# Varying a minibinder against a transposase zinc-finger protein

A surface rich in lysine and arginine poses an awkward chemical problem. These side chains are long, flexible and well solvated, so a binder must offer their charged tips and hydrocarbon stems enough to make up for lost water and lost motion. Our site is such a surface, on the transposase IS204/IS1001/IS1096/IS1165 zinc-finger domain-containing protein from Bacillota.

The target sequence, which may be one domain of the protein: MEELITLLDENLVCTSTDISADFIRFSVASTRKECVCPSCQQVSSRIHSRYSRNFQNLPIQDKKVVIILSNRKMFCDNASCHRTTFTETFPFLDNKAKKTRRLKETILEVSLTQSSVSAAAYLSQHVVDVKKSTICNYQKKKSTVHK

The starting minibinder, 94 residues long: QTLEEAANDYVYDIFYDYDDSEYAEIVNAAIEKLVSLPADAPDEEMKRVLDEGMQLYFKEETDPEYAQPREFYFKHKDDDLALVVEFIRKRRAQ

Predicted complex (target, then binder):
């Protein structure tokens, strides 16, 4: 189980796994000692707070995957910076997202050949809990770029 | 990067997990209204504008997957709203 999380990101460690009939839930935490402020690029190791960030990944053995990250909000130590705090981020997961980049790409690929209603039904059964409206929003963003 | 774009990014860092919501535009509208306030608007007016937007968002977004972001917001909002106001004021001073 730890090896599966390391494949996602080398800076994550699995702290627990909960397997049910339809879901696998990985609890994970960062192993980084320091984080870089996105605004001023200065390094910080001062933790402001922790919070749980839940997001979805691609399924394993027909089970939907949920990752529960104990994420960190850091202080920015640079008095000249506009930010007082910043959130630790990871390359596999966009800011504000509740699905990994690879899962979003898969959702879009499935929805290329189906209506958003049909895609949501298929995806919700086999891949990920996703609403039609979320799929429509992803399609609008892609259509705007690729028209 | 515009003030509105920067403020949106910072609100996400503080309050997190609203982007996939079909109600995310409620928060975006509150941020637009917030950054449109006059530079001399009182801190409490700035906080109120954002808080009203966030409360409306959490009133509409009742999916259990967003229960933890809701809990975090109401637990920390006094400090977190102040951080957003401070950010905007610092950004405008540049």
């Amino acid at each position: 189980m730890e090896e599966l999380i390391t494949l996602l990101d080398e800076n994550l460690v699995c702290t627990s796994t909960d397997i049910s009939a339809d879901f696998i839930r990985f609890s994970v935490a960062s192993t980084r000692k320091e984080c870089v402020c996105p605004s001023c690029q200065q390094v910080s190791s001062r933790i402001h707070s922790r919070y749980s960030r839940n997001f979805q990944n691609l399924p394993i053995q027909d089970k939907k995957v949920v990752i529960i990250l104990s994420n960190r909000k850091m202080f920015c130590d640079n008095a000249s910076c506009h930010r007082t705090t910043f959130t630790e981020t990871f390359p596999f997961l966009d800011n504000k997202a509740k699905k990994t980049r690879r899962l979003k790409e898969t959702i879009l690929e499935v929805s290329l050949t189906q209506s958003s209603v049909s895609a949501a039904a298929y995806l919700s059964q086999h891949v990920v809990d996703v609403k039609k409206s979320t799929i429509c929003n992803y399609q609008k963003k892609k259509s705007t770029v690729h028209k | 990067q515009t003030l509105e774009e920067a403020a949106n990014d910072y609100v996400y860092d503080i309050f997190y997990d609203y982007d996939d919501s079909e109600y995310a535009e409620i928060v975006n509208a509150a941020i637009e209204k917030l950054v449109s306030l006059p530079a001399d608007a009182p801190d409490e007016e700035m906080k109120r504008v954002l808080d009203e937007g966030m409360q409306l968002y959490f009133k509409e977004e009742t999916d259990p997957e967003y229960a933890q972001p809701r809990e975090f917001y109401f637990k920390h909002k006094d400090d977190d709203l102040a951080l957003v106001v401070e950010f905007i004021r610092k950004r405008r001073a540049q």

All structures and binding effects described here are computed predictions, not measurements. Each trial mutates the parent, meaning the best design so far, and is judged against it.

## Trial 1: N8R

When N8R is introduced into the parent, predicted binding is weakened. N8, in the binder's first helix, hydrogen-bonds to target K96. The variant cannot be placed reliably on the target, so its contacts are unknown, but a positive charge beside that lysine is plausibly unwelcome. N8 stays.

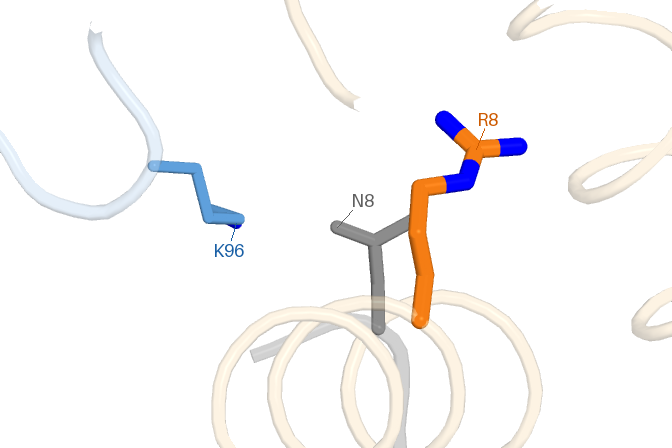
N8R beside target K96, with the old side chain gray, the new one orange and target residues blue. Throughout, dashed lines are the polar contacts of just the one model drawn; only those that persist from model to model count as bonds in the text.

## Trial 2: F87R

Bearing F87R, the binder is predicted to bind less strongly. F87, in its fourth helix, rests against target H82 and R83, and no dependable complex emerges with arginine there. An aromatic face probably suits these neighbors better than a flexible cation does. The parent is unchanged.

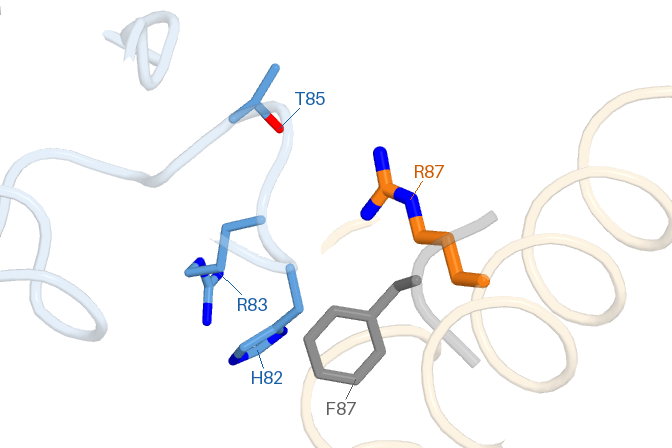
F87R with target H82, R83 and T85.

## Trial 3: D20E

All told, the D20E variant is expected to bind more strongly. In the binder's loop after helix 1, D20 hydrogen-bonds to target Y138 and the K98 backbone, touches K98 and forms a salt bridge with K99. Glutamate keeps all of this and also packs against Y138, suggesting that its extra methylene improves the fit.

Elsewhere, binder D17 switches its salt bridge from target R53 to K98, and binder D80 loses its pairing with target K73. This variant becomes the parent.

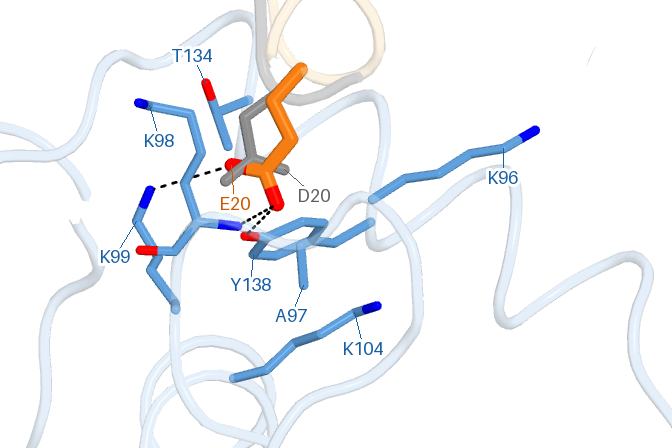
D20E among target residues including K98, K99, T134 and Y138.

## Trial 4: N8H+Y12K+D63N

When N8H+Y12K+D63N enters the parent, predicted binding is greatly weakened. In the parent, N8 hydrogen-bonds to target K96, while binder Y12 lies against that lysine and bonds to its backbone. Binder D63, in a loop, pairs with target K131.

The variant has no trustworthy placement. Adding a lysine and removing an acid probably suits this basic surface poorly, though no single mutation can be blamed. None is kept.

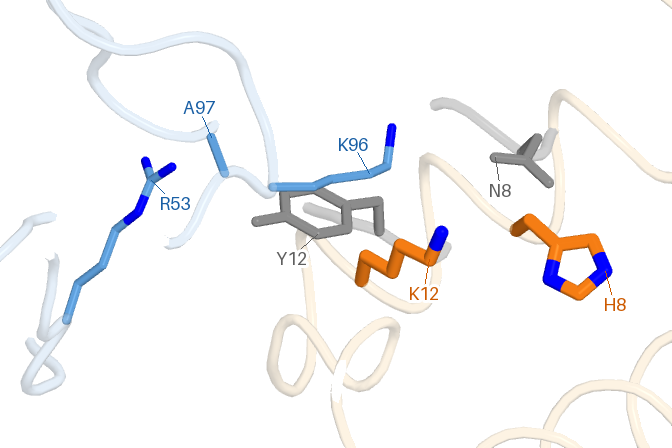
Y12K and N8H near target R53, K96 and A97.

## Trial 5: I14T+Y16Q+D19E

Carrying I14T+Y16Q+D19E, the binder has a higher predicted affinity. T14, in helix 1, preserves a backbone hydrogen bond to target K73, and loop residue Q16 touches target Y51 as the tyrosine did. Binder E19 retains the aspartate's packing against target K96 and salt bridge with K141, then adds a salt bridge and a backbone-to-backbone hydrogen bond with K96.

Binder D80 regains target K73, while binder D17 loses target K98. The longer acid is a tempting explanation, but its effect is not isolated. All three mutations pass into the parent.

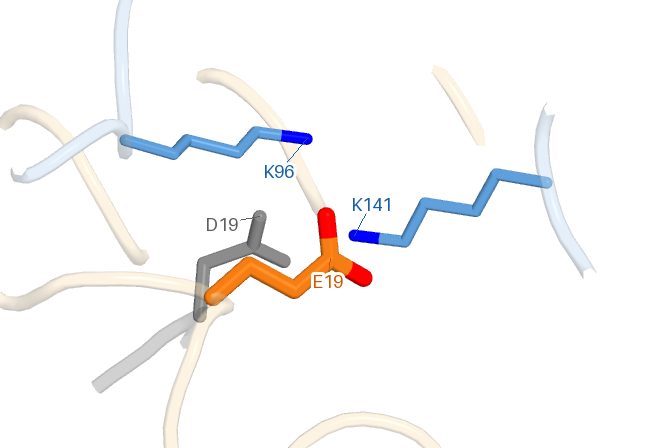
D19E with target K96 and K141.

## Trial 6: D17L

Overall, the D17L variant is computed to bind more strongly. Both aspartate and leucine only graze target K96 from this loop position, so direct contacts do not explain the gain.

The effect may be indirect. Binder Y18 now reaches target A97, binder E19 pairs with target K104, and binder Y10 hydrogen-bonds to the target's T84 backbone. Salt bridges from binder E20 to target K99 and binder D80 to target K73 disappear. D17L is carried forward.

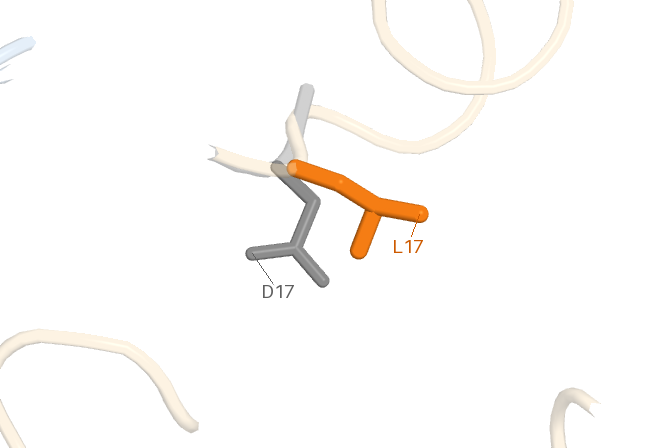
D17L, with no target residue near enough to be drawn.

## Trial 7: K90I

When K90I is introduced, modelled binding is much weaker. From helix 4, K90 lies against target H82 and hydrogen-bonds to the backbone of target C81. Isoleucine keeps the packing but has no side-chain donor. The backbone bond thus appears valuable, and a lysine can evidently suit even a basic target. The parent keeps K90.

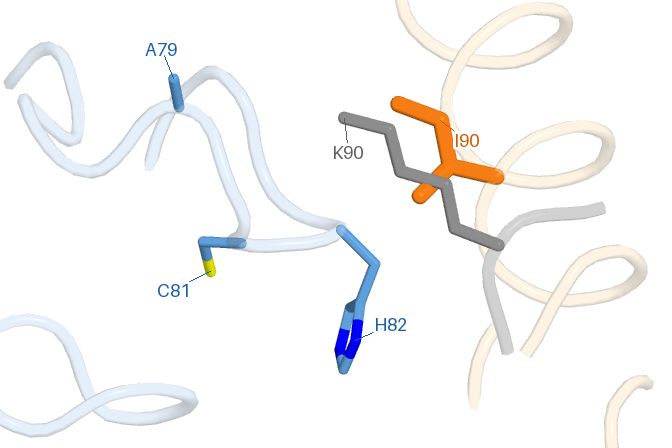
K90I beside target A79, C81 and H82.

## Trial 8: N8Y+D9A+Q94L

With N8Y+D9A+Q94L, the binder is expected to bind less strongly. Y8 replaces a hydrogen bond to target K96 with packing, and its neighbor A9 gives up a salt bridge to the same lysine. At the binder's C terminus, L94 touches target H82 where glutamine made a hydrogen bond.

Binder E20 recovers target K99, but binder E19 loses target K104. Trading polar bonds for simple contact seems costly for the set as a whole, and it is dropped.

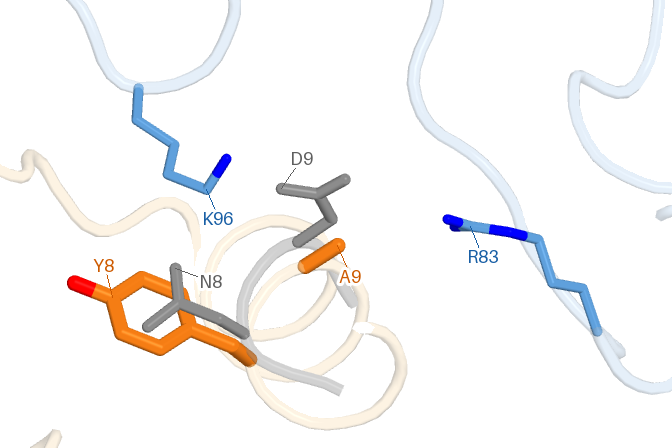
D9A and N8Y with target R83 and K96.

## Trial 9: E20M

All told, the E20M variant is predicted to bind far more weakly. The parent's E20 nestles among target A97, K98, T134 and Y138, hydrogen-bonding to Y138 and the K98 backbone. Methionine yields no reliable complex. It has similar reach but no carboxylate, which suggests that length alone is insufficient. E20 stays.

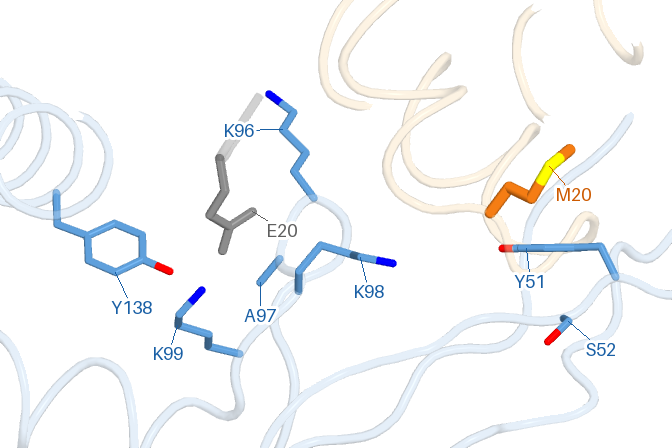
E20M laid onto the parent's pose, near target residues including A97, K98 and Y138.

## Trial 10: E20R

When the parent takes E20R, computed binding is weakened. Arginine loses the glutamate's hydrogen bonds and packing, and brings its positive charge near target K131. Binder N8 and Y18 also lose contact with target K96, although binder Y10 and D80 gain bonds elsewhere. As with methionine, the missing carboxylate is the likely cause, though the contacts do not explain why arginine costs less. The parent stands.

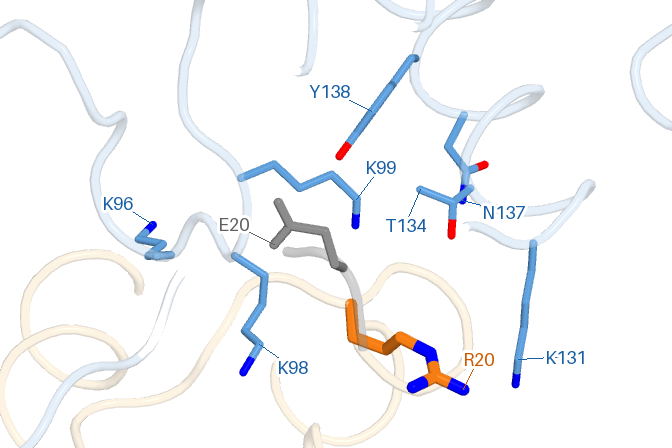
E20R among target residues including K98, K131, T134 and Y138.

## Trial 11: D13A

Bearing D13A, the binder is modelled as binding less strongly. From helix 1, D13 forms a salt bridge with target R83 and hydrogen-bonds to the side chain and backbone of target T87. Alanine merely brushes T87. New contacts elsewhere, including binder Q68 with target N54, apparently cannot compensate, and D13 is retained.

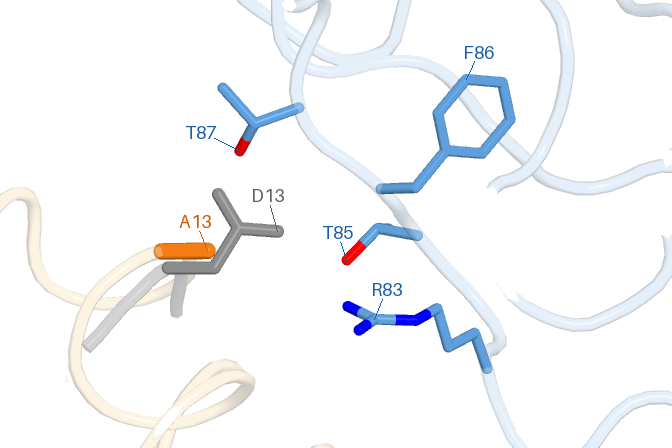
D13A with target R83, T85, F86 and T87.

## Trial 12: D13H+D63Q+K90H

Taken together, D13H+D63Q+K90H gives far weaker predicted binding. Binder H13 still hydrogen-bonds to target T87, but loses the bond to its backbone and the salt bridge with target R83. Binder H90 bonds to target H82 instead of the C81 backbone. Position 63 hardly meets target K131 in either form.

Binder F87 also slips off target H82. These losses echo D13A and K90I, though their shares cannot be separated here. The set is discarded.

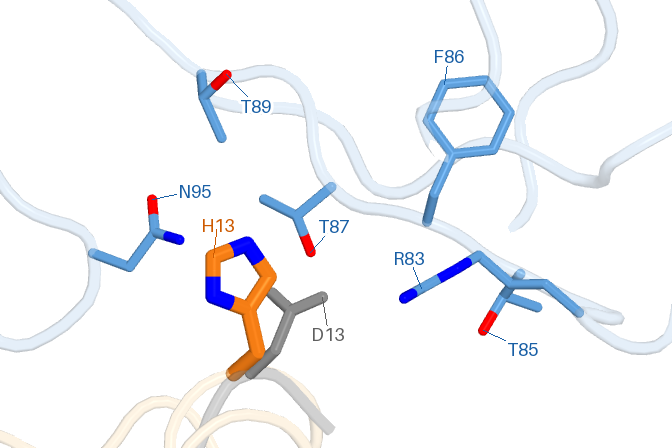
D13H near target residues including R83, T85 and T87.

## Trial 13: F87H

When F87H is introduced, predicted binding is weakened. Histidine stays against target H82 and adds a hydrogen bond to its backbone, but no longer packs against target R83. Binder Y10 also gains bonds to target T85. Together with F87R, this suggests that a nonpolar ring is worth more here than added polar bonds. F87 remains.

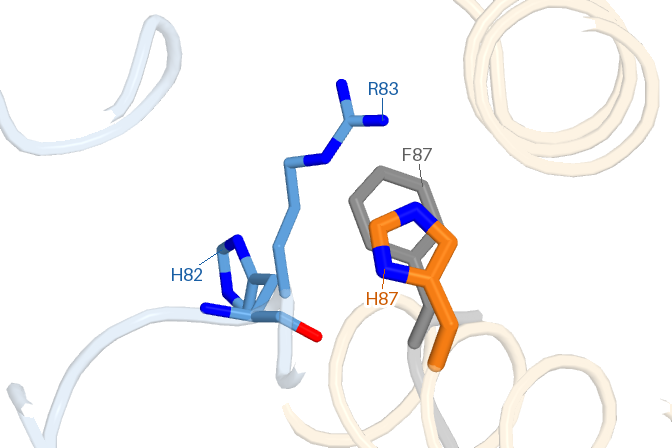
F87H with target H82 and R83.

## Trial 14: Q16F+Y18E+Q94R

Carrying Q16F+Y18E+Q94R, the binder has a lower computed affinity. F16 extends its packing beyond target Y51 to N71, K73 and T87. Binder E18 gains a salt bridge with target K98 but loses the tyrosine's contact with target R53 and A97. Binder R94 touches target H82 without the former hydrogen bond.

Binder E19 also loses target K104. The losses may outweigh the attractive new contacts, but the cause is not isolated. The parent is kept.

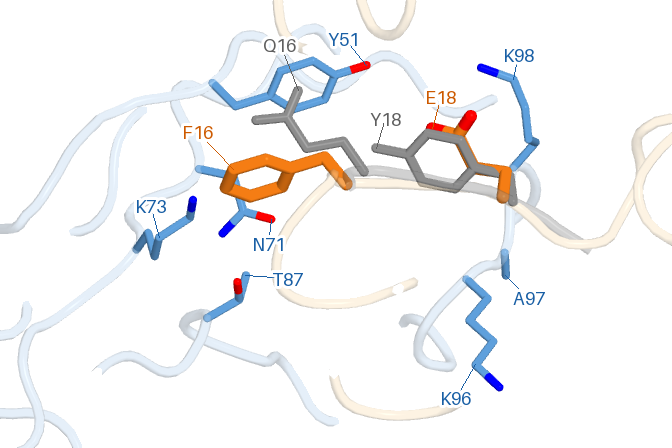
Y18E and Q16F with target residues including Y51, K73, A97 and K98.

## Trial 15: Y10K

All told, the Y10K variant is expected to bind much more weakly. In helix 1, Y10 lies against target R83 and hydrogen-bonds to the target's T84 backbone. Lysine bonds to target T85 instead. Binder D13 loses its salt bridge with target R83, and binder K90 its bond to target C81, so the tyrosine may organize this whole patch. Y10 stays.

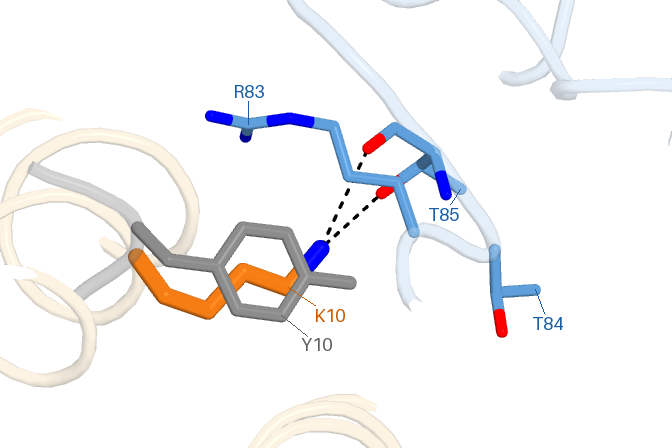
Y10K with target R83, T84 and T85.

## The best design

The parent established in trial 6 ranks highest. It carries I14T+Y16Q+D17L+D19E+D20E and is predicted to bind far more strongly than the start, through a confidently modelled interface.

Its sequence: QTLEEAANDYVYDTFQLYEESEYAEIVNAAIEKLVSLPADAPDEEMKRVLDEGMQLYFKEETDPEYAQPREFYFKHKDDDLALVVEFIRKRRAQ

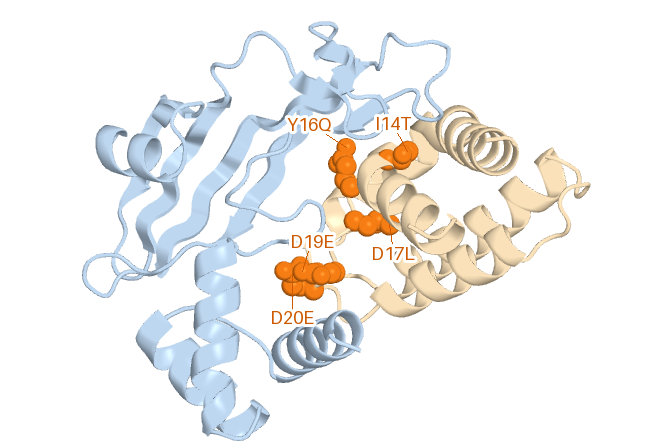
The whole complex, with the target pale blue, the binder pale orange and side chains that differ from the start as orange spheres.

## What this target wants

The predictions favor long acids in the binder's loop after helix 1. Glutamate is the best residue tried at position 20, where it reaches target Y138 and the K98 backbone. Binder E19 pairs with target K104 and K141, although its benefit is seen only alongside T14 and Q16. Leucine is preferred to aspartate at 17, so acidity seems to pay only where it is well placed.

Against the target stretch from C81 to T87, the predictions favor the binder's aromatic Y10 and F87, acidic D13 and hydrogen-bond donor K90. They also support keeping a neutral amide at 8 and, on weaker evidence from combined mutations, D9, Y12, Y18 and Q94.

They disfavor new positive charges at binder positions 8, 10, 20 and 87, removing the carboxylate at 13 or 20, and giving up the aromatic packing against target R83, even in return for new hydrogen bonds.